# Fitting a minibinder to a HicA family toxin

A tryptophan juts from a helix of the target, a type II toxin-antitoxin system HicA family toxin, amid small nonpolar side chains and charged neighbors. A 73-residue minibinder covers this site with two helices and the loop between them.

Target sequence: MRTRPATPAEVDSWLTVLQQRGHLHHAQSGPDNTWTVQRERHSRPWTLHHPVLAMDWIEELVREIQQENPETRR

Starting binder: MKRKEFLREFIKKLKSSSGEISSRTIRLFLELLSILAEREGDEWYAELKEEIKKNPNMSSEEFIELLEEWIKQ

The predicted pose of the binder on its target:
């Protein structure tokens, strides 16, 4: 079974949660199912086109969070 | 607790959309819970993950209801 594509609302929810937890600096929904995201405050903003591609980016971010375990300095 | 606060925002966004929640989102949410359980050592995340797995065919409405009930605990 292949994963069903996420909806724009799901993308919005994920970006909101990840931003609130500090895993991304900025996320803003735009027209035509686009999102502008910025991983860190010094990073170049990206425009994600289509919920499928946005979810791909989000999944990569979640995997990067997992890799940050070695930097547990607090 | 910060864990309940992020869950409230997540649920709020999902409810306002009224769209269906994809299995991809549910699966990714379970992965996030596993990550947080390991990183923070907080069993709350692992317990929620187990509750979600009890009904792998839950509807979008059932998923949201579960999360809302979980927050009230």
């Amino acid at each position: 079974m292949r994963t069903r594509p996420a909806t724009p609302a799901e993308v919005d929810s994920w970006l909101t949660v990840l931003q609130q937890r500090g895993h991304l600096h900025h996320a803003q929904s735009g027209p035509d199912n686009t999102w502008t995201v910025q991983r860190e405050r010094h990073s170049r903003p990206w425009t994600l086109h289509h919920p499928v591609l946005a979810m791909d980016w989000i999944e990569e971010l979640v995997r990067e969070i997992q890799q940050e375990n070695p930097e547990t300095r607090r | 607790m910060k864990r309940k606060e992020f869950l409230r925002e997540f649920i709020k966004k999902l409810k306002s959309s009224s769209g269906e929640i994809s299995s991809r989102t549910i699966r990714l949410f379970l992965e996030l819970l596993s990550i947080l359980a390991e990183r923070e050592g907080d069993e709350w995340y692992a317990e929620l993950k187990e509750e979600i797995k009890k009904n792998p065919n839950m509807s979008s409405e059932e998923f949201i209801e579960l999360l809302e009930e979980w927050i009230k605990q």

Every structure and binding outcome here comes from prediction, and none has been measured. Each trial alters the working design, the best binder found up to that point.

## 1. F10->Y

True or false: F10->Y, in the binder's first helix, boosts affinity for the target? False; predicted affinity goes down, and the change is dropped.

The binder's F10 rests against target S13, V17 and the tryptophan, W14. Tyrosine adds only a hydroxyl, yet the variant cannot be placed reliably on the target. This largely nonpolar spot may offer the hydroxyl neither room nor a hydrogen-bond partner.

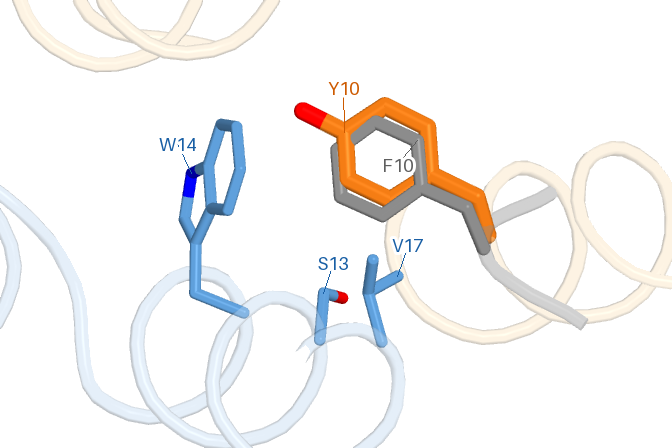
F10->Y beside target S13, W14 and V17, with the old side chain gray, the new one orange and target residues blue. Here and below, any dashes link polar atoms that lie close in one sampled model; only those that persist from model to model count as bonds in the text.

## 2. F10->M

Can you tell whether F10->M improves or worsens binding? It worsens it in the prediction, so F10 stays.

Methionine is nonpolar too, but it yields no dependable binding arrangement. Greasiness alone seems insufficient: a flexible chain probably covers target S13, W14 and V17 less well than a flat, rigid ring.

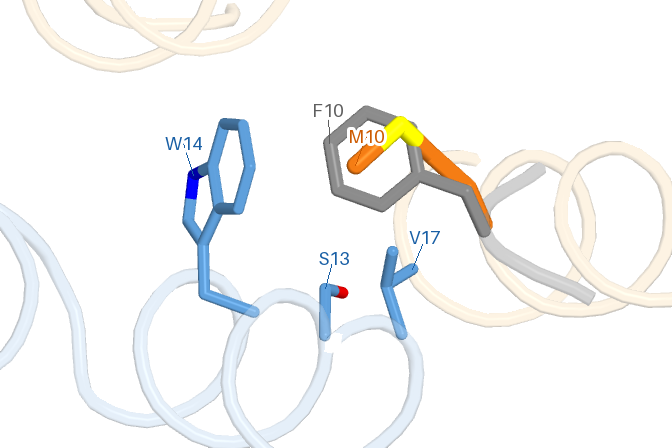
F10->M with target S13, W14 and V17.

## 3. I21->V

Is I21->V, in the binder's loop, worth making? Probably, yes. A gain in binding is predicted, and V21 enters the working design.

Isoleucine only grazes target E10, while the smaller valine grazes both R4 and E10. Elsewhere, binder R39 loses its hydrogen bond to target N69. These contacts do not explain the gain.

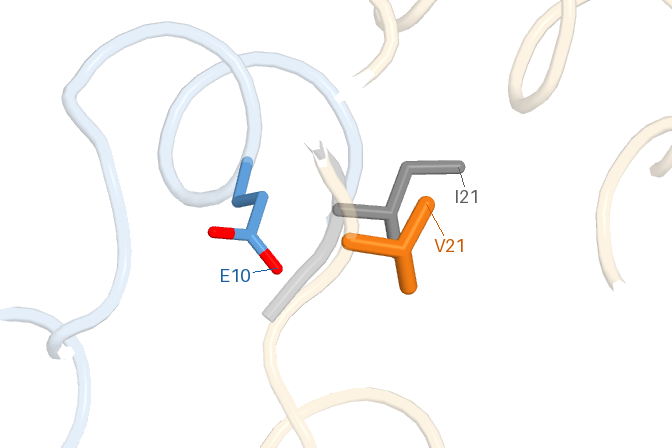
I21->V next to target E10.

## 4. I35->Y

Does I35->Y, in the binder's second helix, improve complementarity at the interface? No, modelled binding worsens, and I35 remains.

Isoleucine lies against target V62 and Q66, whereas tyrosine meets I65 and Q66. Binder E31 gains a backbone hydrogen bond with target Q66, but binder E20 loses its salt bridge to target R4. The larger ring may nudge the whole binder, at a cost in the loop.

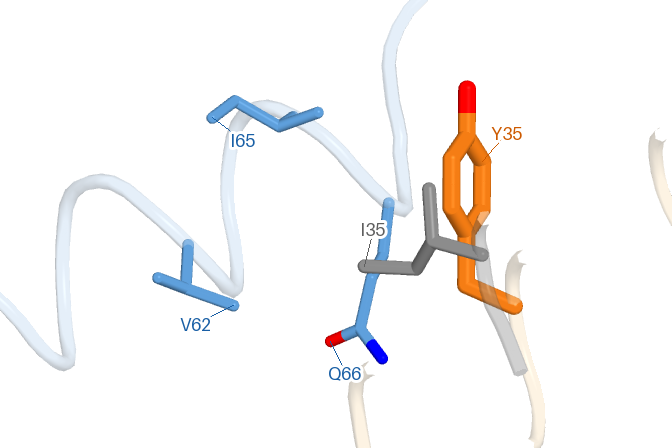
I35->Y with target V62, I65 and Q66.

## 5. L28->K

True or false: L28->K, in the second helix, raises the binder's affinity? False; predicted affinity falls steeply, and the leucine stays.

Binder L28 nestles among target W14, E59 and V62. Lysine might seem a partner for E59, but no convincing complex emerges. Burying a charge beside tryptophan and valine likely costs more than a salt bridge could repay.

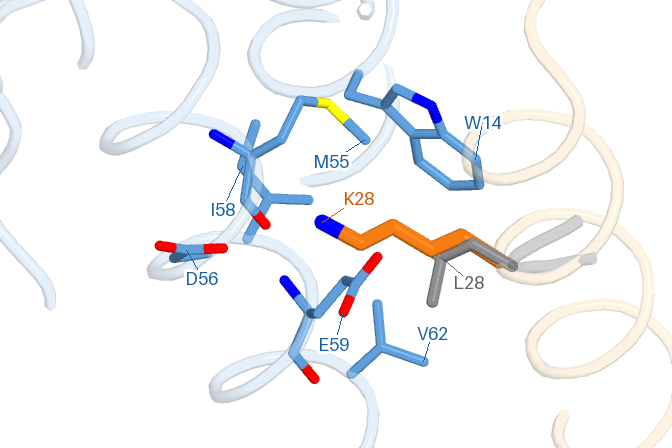
L28->K laid onto the earlier design's pose, with target W14, M55, D56, I58, E59 and V62.

## 6. V21->Y/T25->H

Would you expect V21->Y/T25->H, in the binder's loop and second helix, to improve or worsen binding? It worsens predicted binding greatly, and neither change is kept.

Binder V21 only brushes target R4 and E10, but binder T25 hydrogen-bonds to E10 and W14 and presses against the tryptophan. With both replaced, the binder's placement becomes uncertain. Histidine may break those bonds, or tyrosine may crowd the loop; the trial cannot separate the two.

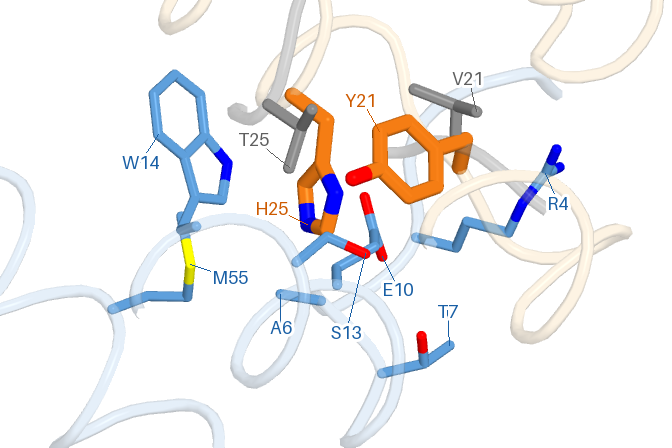
V21->Y/T25->H laid onto the earlier design's pose, with target R4, A6, T7, E10, S13, W14 and M55.

## 7. F10->H

How about F10->H for the binder: is it worth it? Probably not; binding is predicted to fall sharply, so the working design keeps F10.

Histidine offers target S13, W14 and V17 a flat ring, but a smaller and more polar one, and no trustworthy fit results. Its nitrogens probably give up water without finding new partners.

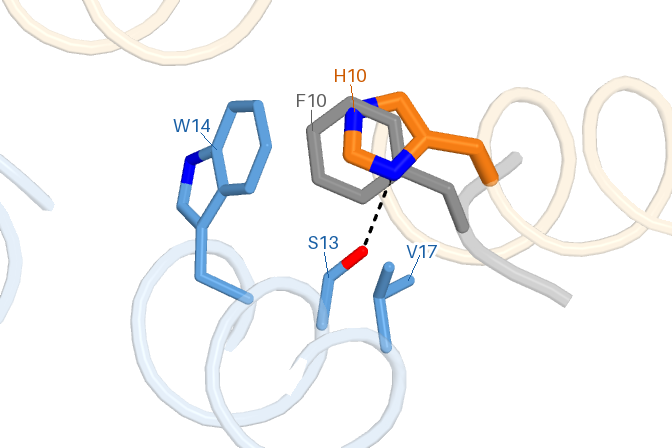
F10->H beside target S13, W14 and V17.

## 8. E31->L

Does E31->L, in the binder's second helix, make the surfaces more complementary? Yes, computed binding improves, and L31 is carried forward.

Glutamate forms a salt bridge with target R63. Leucine gives that up and settles against V62 and R63, while binder R24 loses its packing against target E59. An exposed salt bridge often earns little because water competes for both charges, so covering valine and arginine's hydrocarbon stem may be worth more.

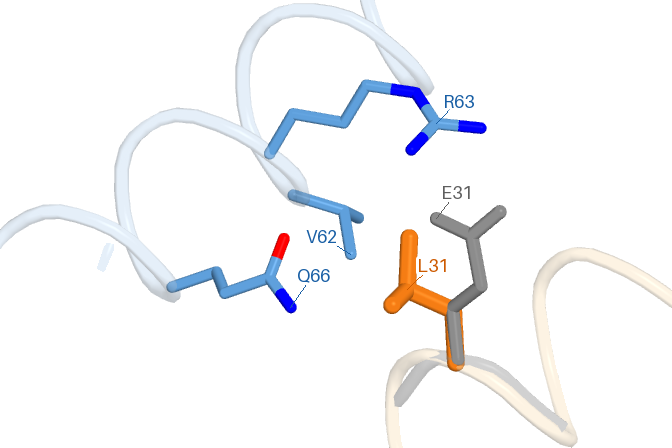
E31->L with target V62, R63 and Q66.

## 9. S22->T

True or false: S22->T, in the binder's loop, strengthens binding? True, predicted affinity goes up, and T22 joins the working design.

Serine hydrogen-bonds to target E10 through both backbone and side chain. Threonine preserves those bonds and adds packing against E10. Elsewhere, binder K13 gains a hydrogen bond to target T16, and binder I35 loses contact with target V62. The extra methyl group plausibly fills space without disturbing the polar contacts.

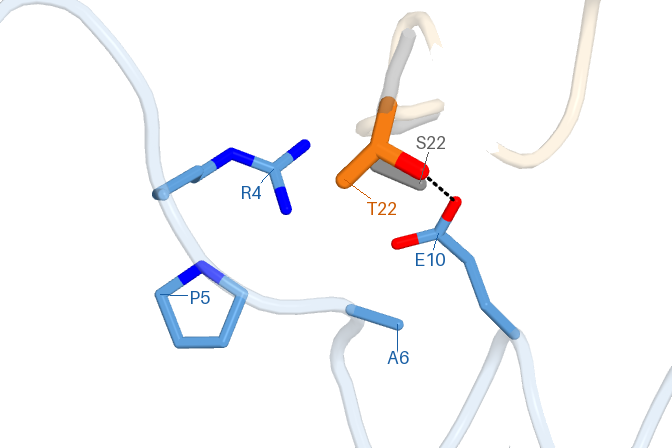
S22->T among target R4, P5, A6 and E10.

## 10. F6->M

Can you tell whether F6->M, in the binder's first helix, helps or hurts? It helps predicted binding, and M6 is adopted.

In the working design, phenylalanine touches target V17, while methionine reaches R21 as well. A flexible chain may follow this edge of the site more easily than a ring. The same swap hurts at binder position 10, so its value depends on the surroundings.

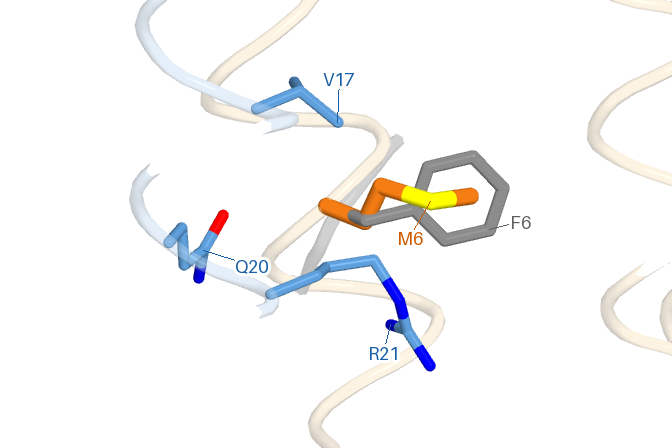
F6->M with target V17, Q20 and R21.

## 11. K2->R

Is K2->R, near the start of the binder, worth making? Not for binding; little or no change is expected, and the working design stays as it is.

Lysine puts a positive charge near the positive R21 of the target. Arginine does the same, so any repulsion presumably persists.

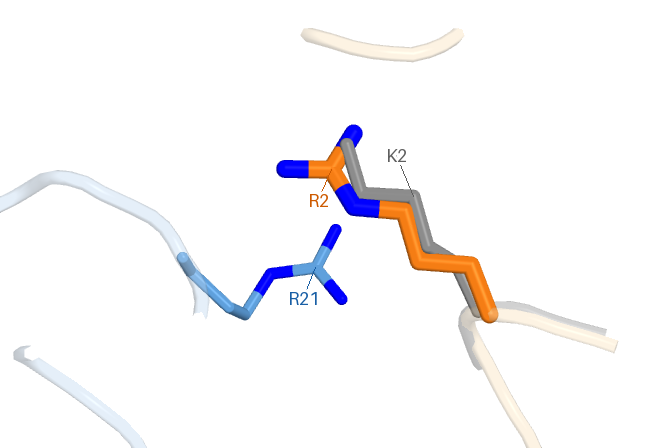
K2->R near target R21.

## 12. E5->D

Does E5->D, in the binder's first helix, improve the fit? No, modelled binding is essentially unchanged, and E5 stays.

Both acidic side chains merely skim target Q20, so shortening one probably has little to disturb. Binder L31 loses its contact with target Q66, without evident cost.

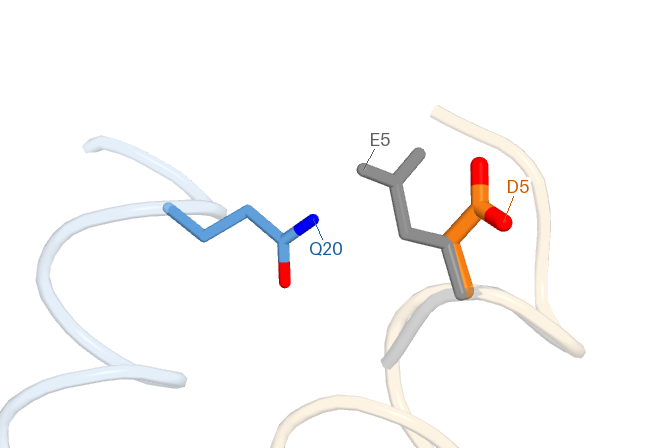
E5->D near target Q20.

## 13. F10->S

True or false: F10->S boosts the binder's affinity? False; predicted affinity drops a long way, and the change is discarded.

Binder F10 now makes a backbone hydrogen bond with target S13 besides covering S13, W14 and V17. With serine, no reliable bound structure appears. So small and polar a side chain likely leaves a hollow where the ring sits.

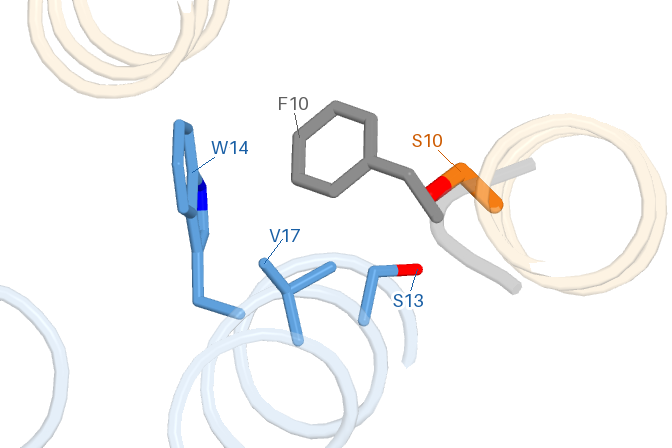
F10->S with target S13, W14 and V17.

## 14. K2->Q

Does K2->Q in the binder improve or worsen binding? Neither; it looks neutral in the prediction and is not kept.

Glutamine removes the positive charge near target R21 and makes no lasting contact of its own. Since removing the charge brings no benefit, the repulsion is probably weak.

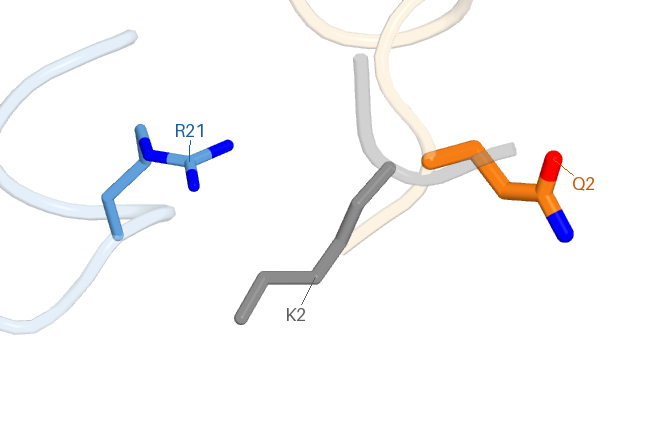
K2->Q near target R21.

## 15. L31->P

What about L31->P, in the binder's second helix: worth it? Probably not; a large loss of binding is predicted, and L31 remains.

Leucine here leans on target V62, R63 and Q66, and the proline variant has no clear position on the target. Proline has less reach and lacks the backbone NH that a helix uses for hydrogen bonding. It may therefore distort the helix that also carries binder L28 and L32 to target W14.

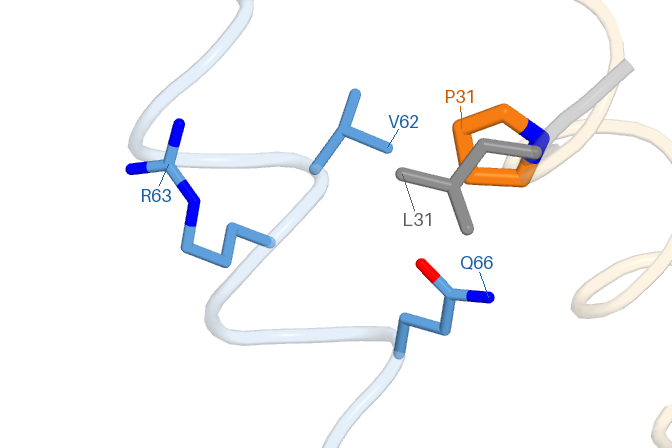
L31->P with target V62, R63 and Q66.

## 16. K2->R/K13->P

Does K2->R/K13->P, both in the binder's first helix, improve complementarity? Yes, predicted binding improves, and both changes enter the working design.

Binder R2 still sits near the like charge of target R21. Binder K13 rests on target D12, whereas proline fits against A9, D12 and S13. Meanwhile, binder M6 loses its contact with target R21.

Because K2->R alone is neutral on the same design in trial 11, proline is the likely source of the gain. Its compact ring may suit these short target side chains, and a proline late in a helix may be less disruptive than one in the middle.

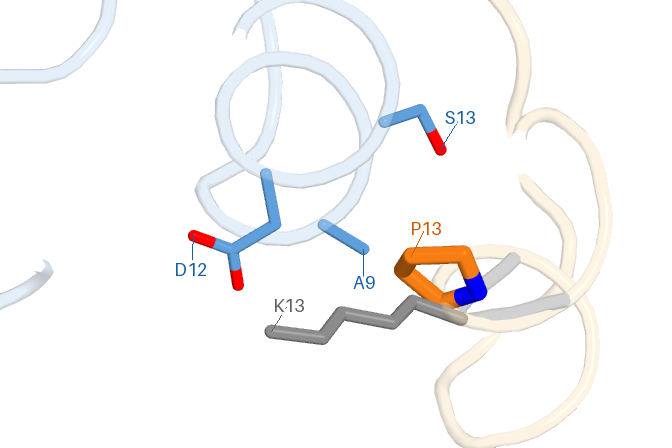
K13->P with target A9, D12 and S13.

## 17. E9->A

True or false: E9->A, in the binder's first helix, increases affinity? False; predicted affinity stays about level, and E9 is retained.

Glutamate lies against target Q20, while alanine makes only glancing contact with S13, T16, V17 and Q20. Binder P13 also loses its packing against target A9. The glutamate side chain appears to contribute little.

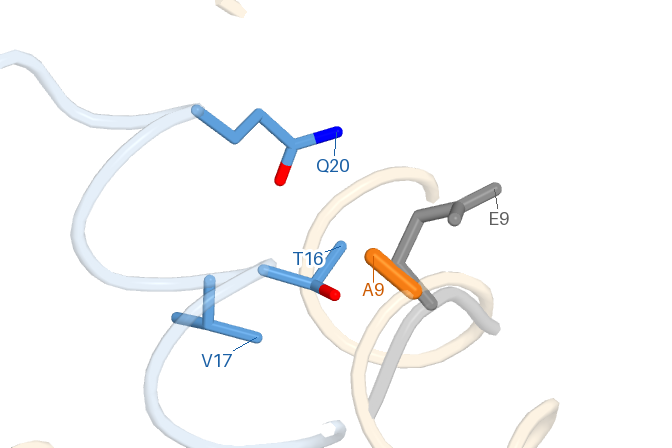
E9->A with target T16, V17 and Q20.

## The design and its target

The best design overall comes from trial 16. It carries K2->R/F6->M/K13->P/I21->V/S22->T/E31->L and is predicted to bind far better than the starting binder, with a confidently modelled interface.

Final binder: MRRKEMLREFIKPLKSSSGEVTSRTIRLFLLLLSILAEREGDEWYAELKEEIKKNPNMSSEEFIELLEEWIKQ

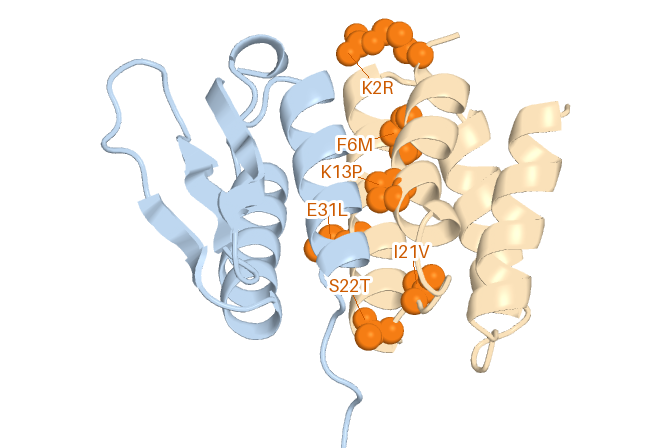
The whole final complex, with the target pale blue, the binder pale orange and side chains that differ from the start as orange spheres.

The predictions favor a binder that surrounds target W14 with nonpolar side chains. Phenylalanine at binder position 10 outperforms tyrosine, methionine, histidine and serine, and leucine at 28 far outperforms lysine. Binder F29 and L32 complete this cover, though neither is varied. Around it, the predictions prefer flexible methionine at 6, compact proline at 13, leucine over glutamate at 31 and isoleucine over tyrosine at 35.

Near target E10, they favor small, branched binder residues: valine at 21 and hydrogen-bonding threonines at 22 and 25, although T25 is never changed alone. Salt bridges border the site, joining binder E20 to target R4, binder R24 to target D56 and E59, and binder E40 to target R21, but their individual worth is untested. Binder positions 2, 5 and 9 are indifferent to the changes tried.

The predictions argue against replacing the binder's F10, putting a positive charge at 28, enlarging 21 and 25 together, or placing proline at 31 in the middle of the second helix.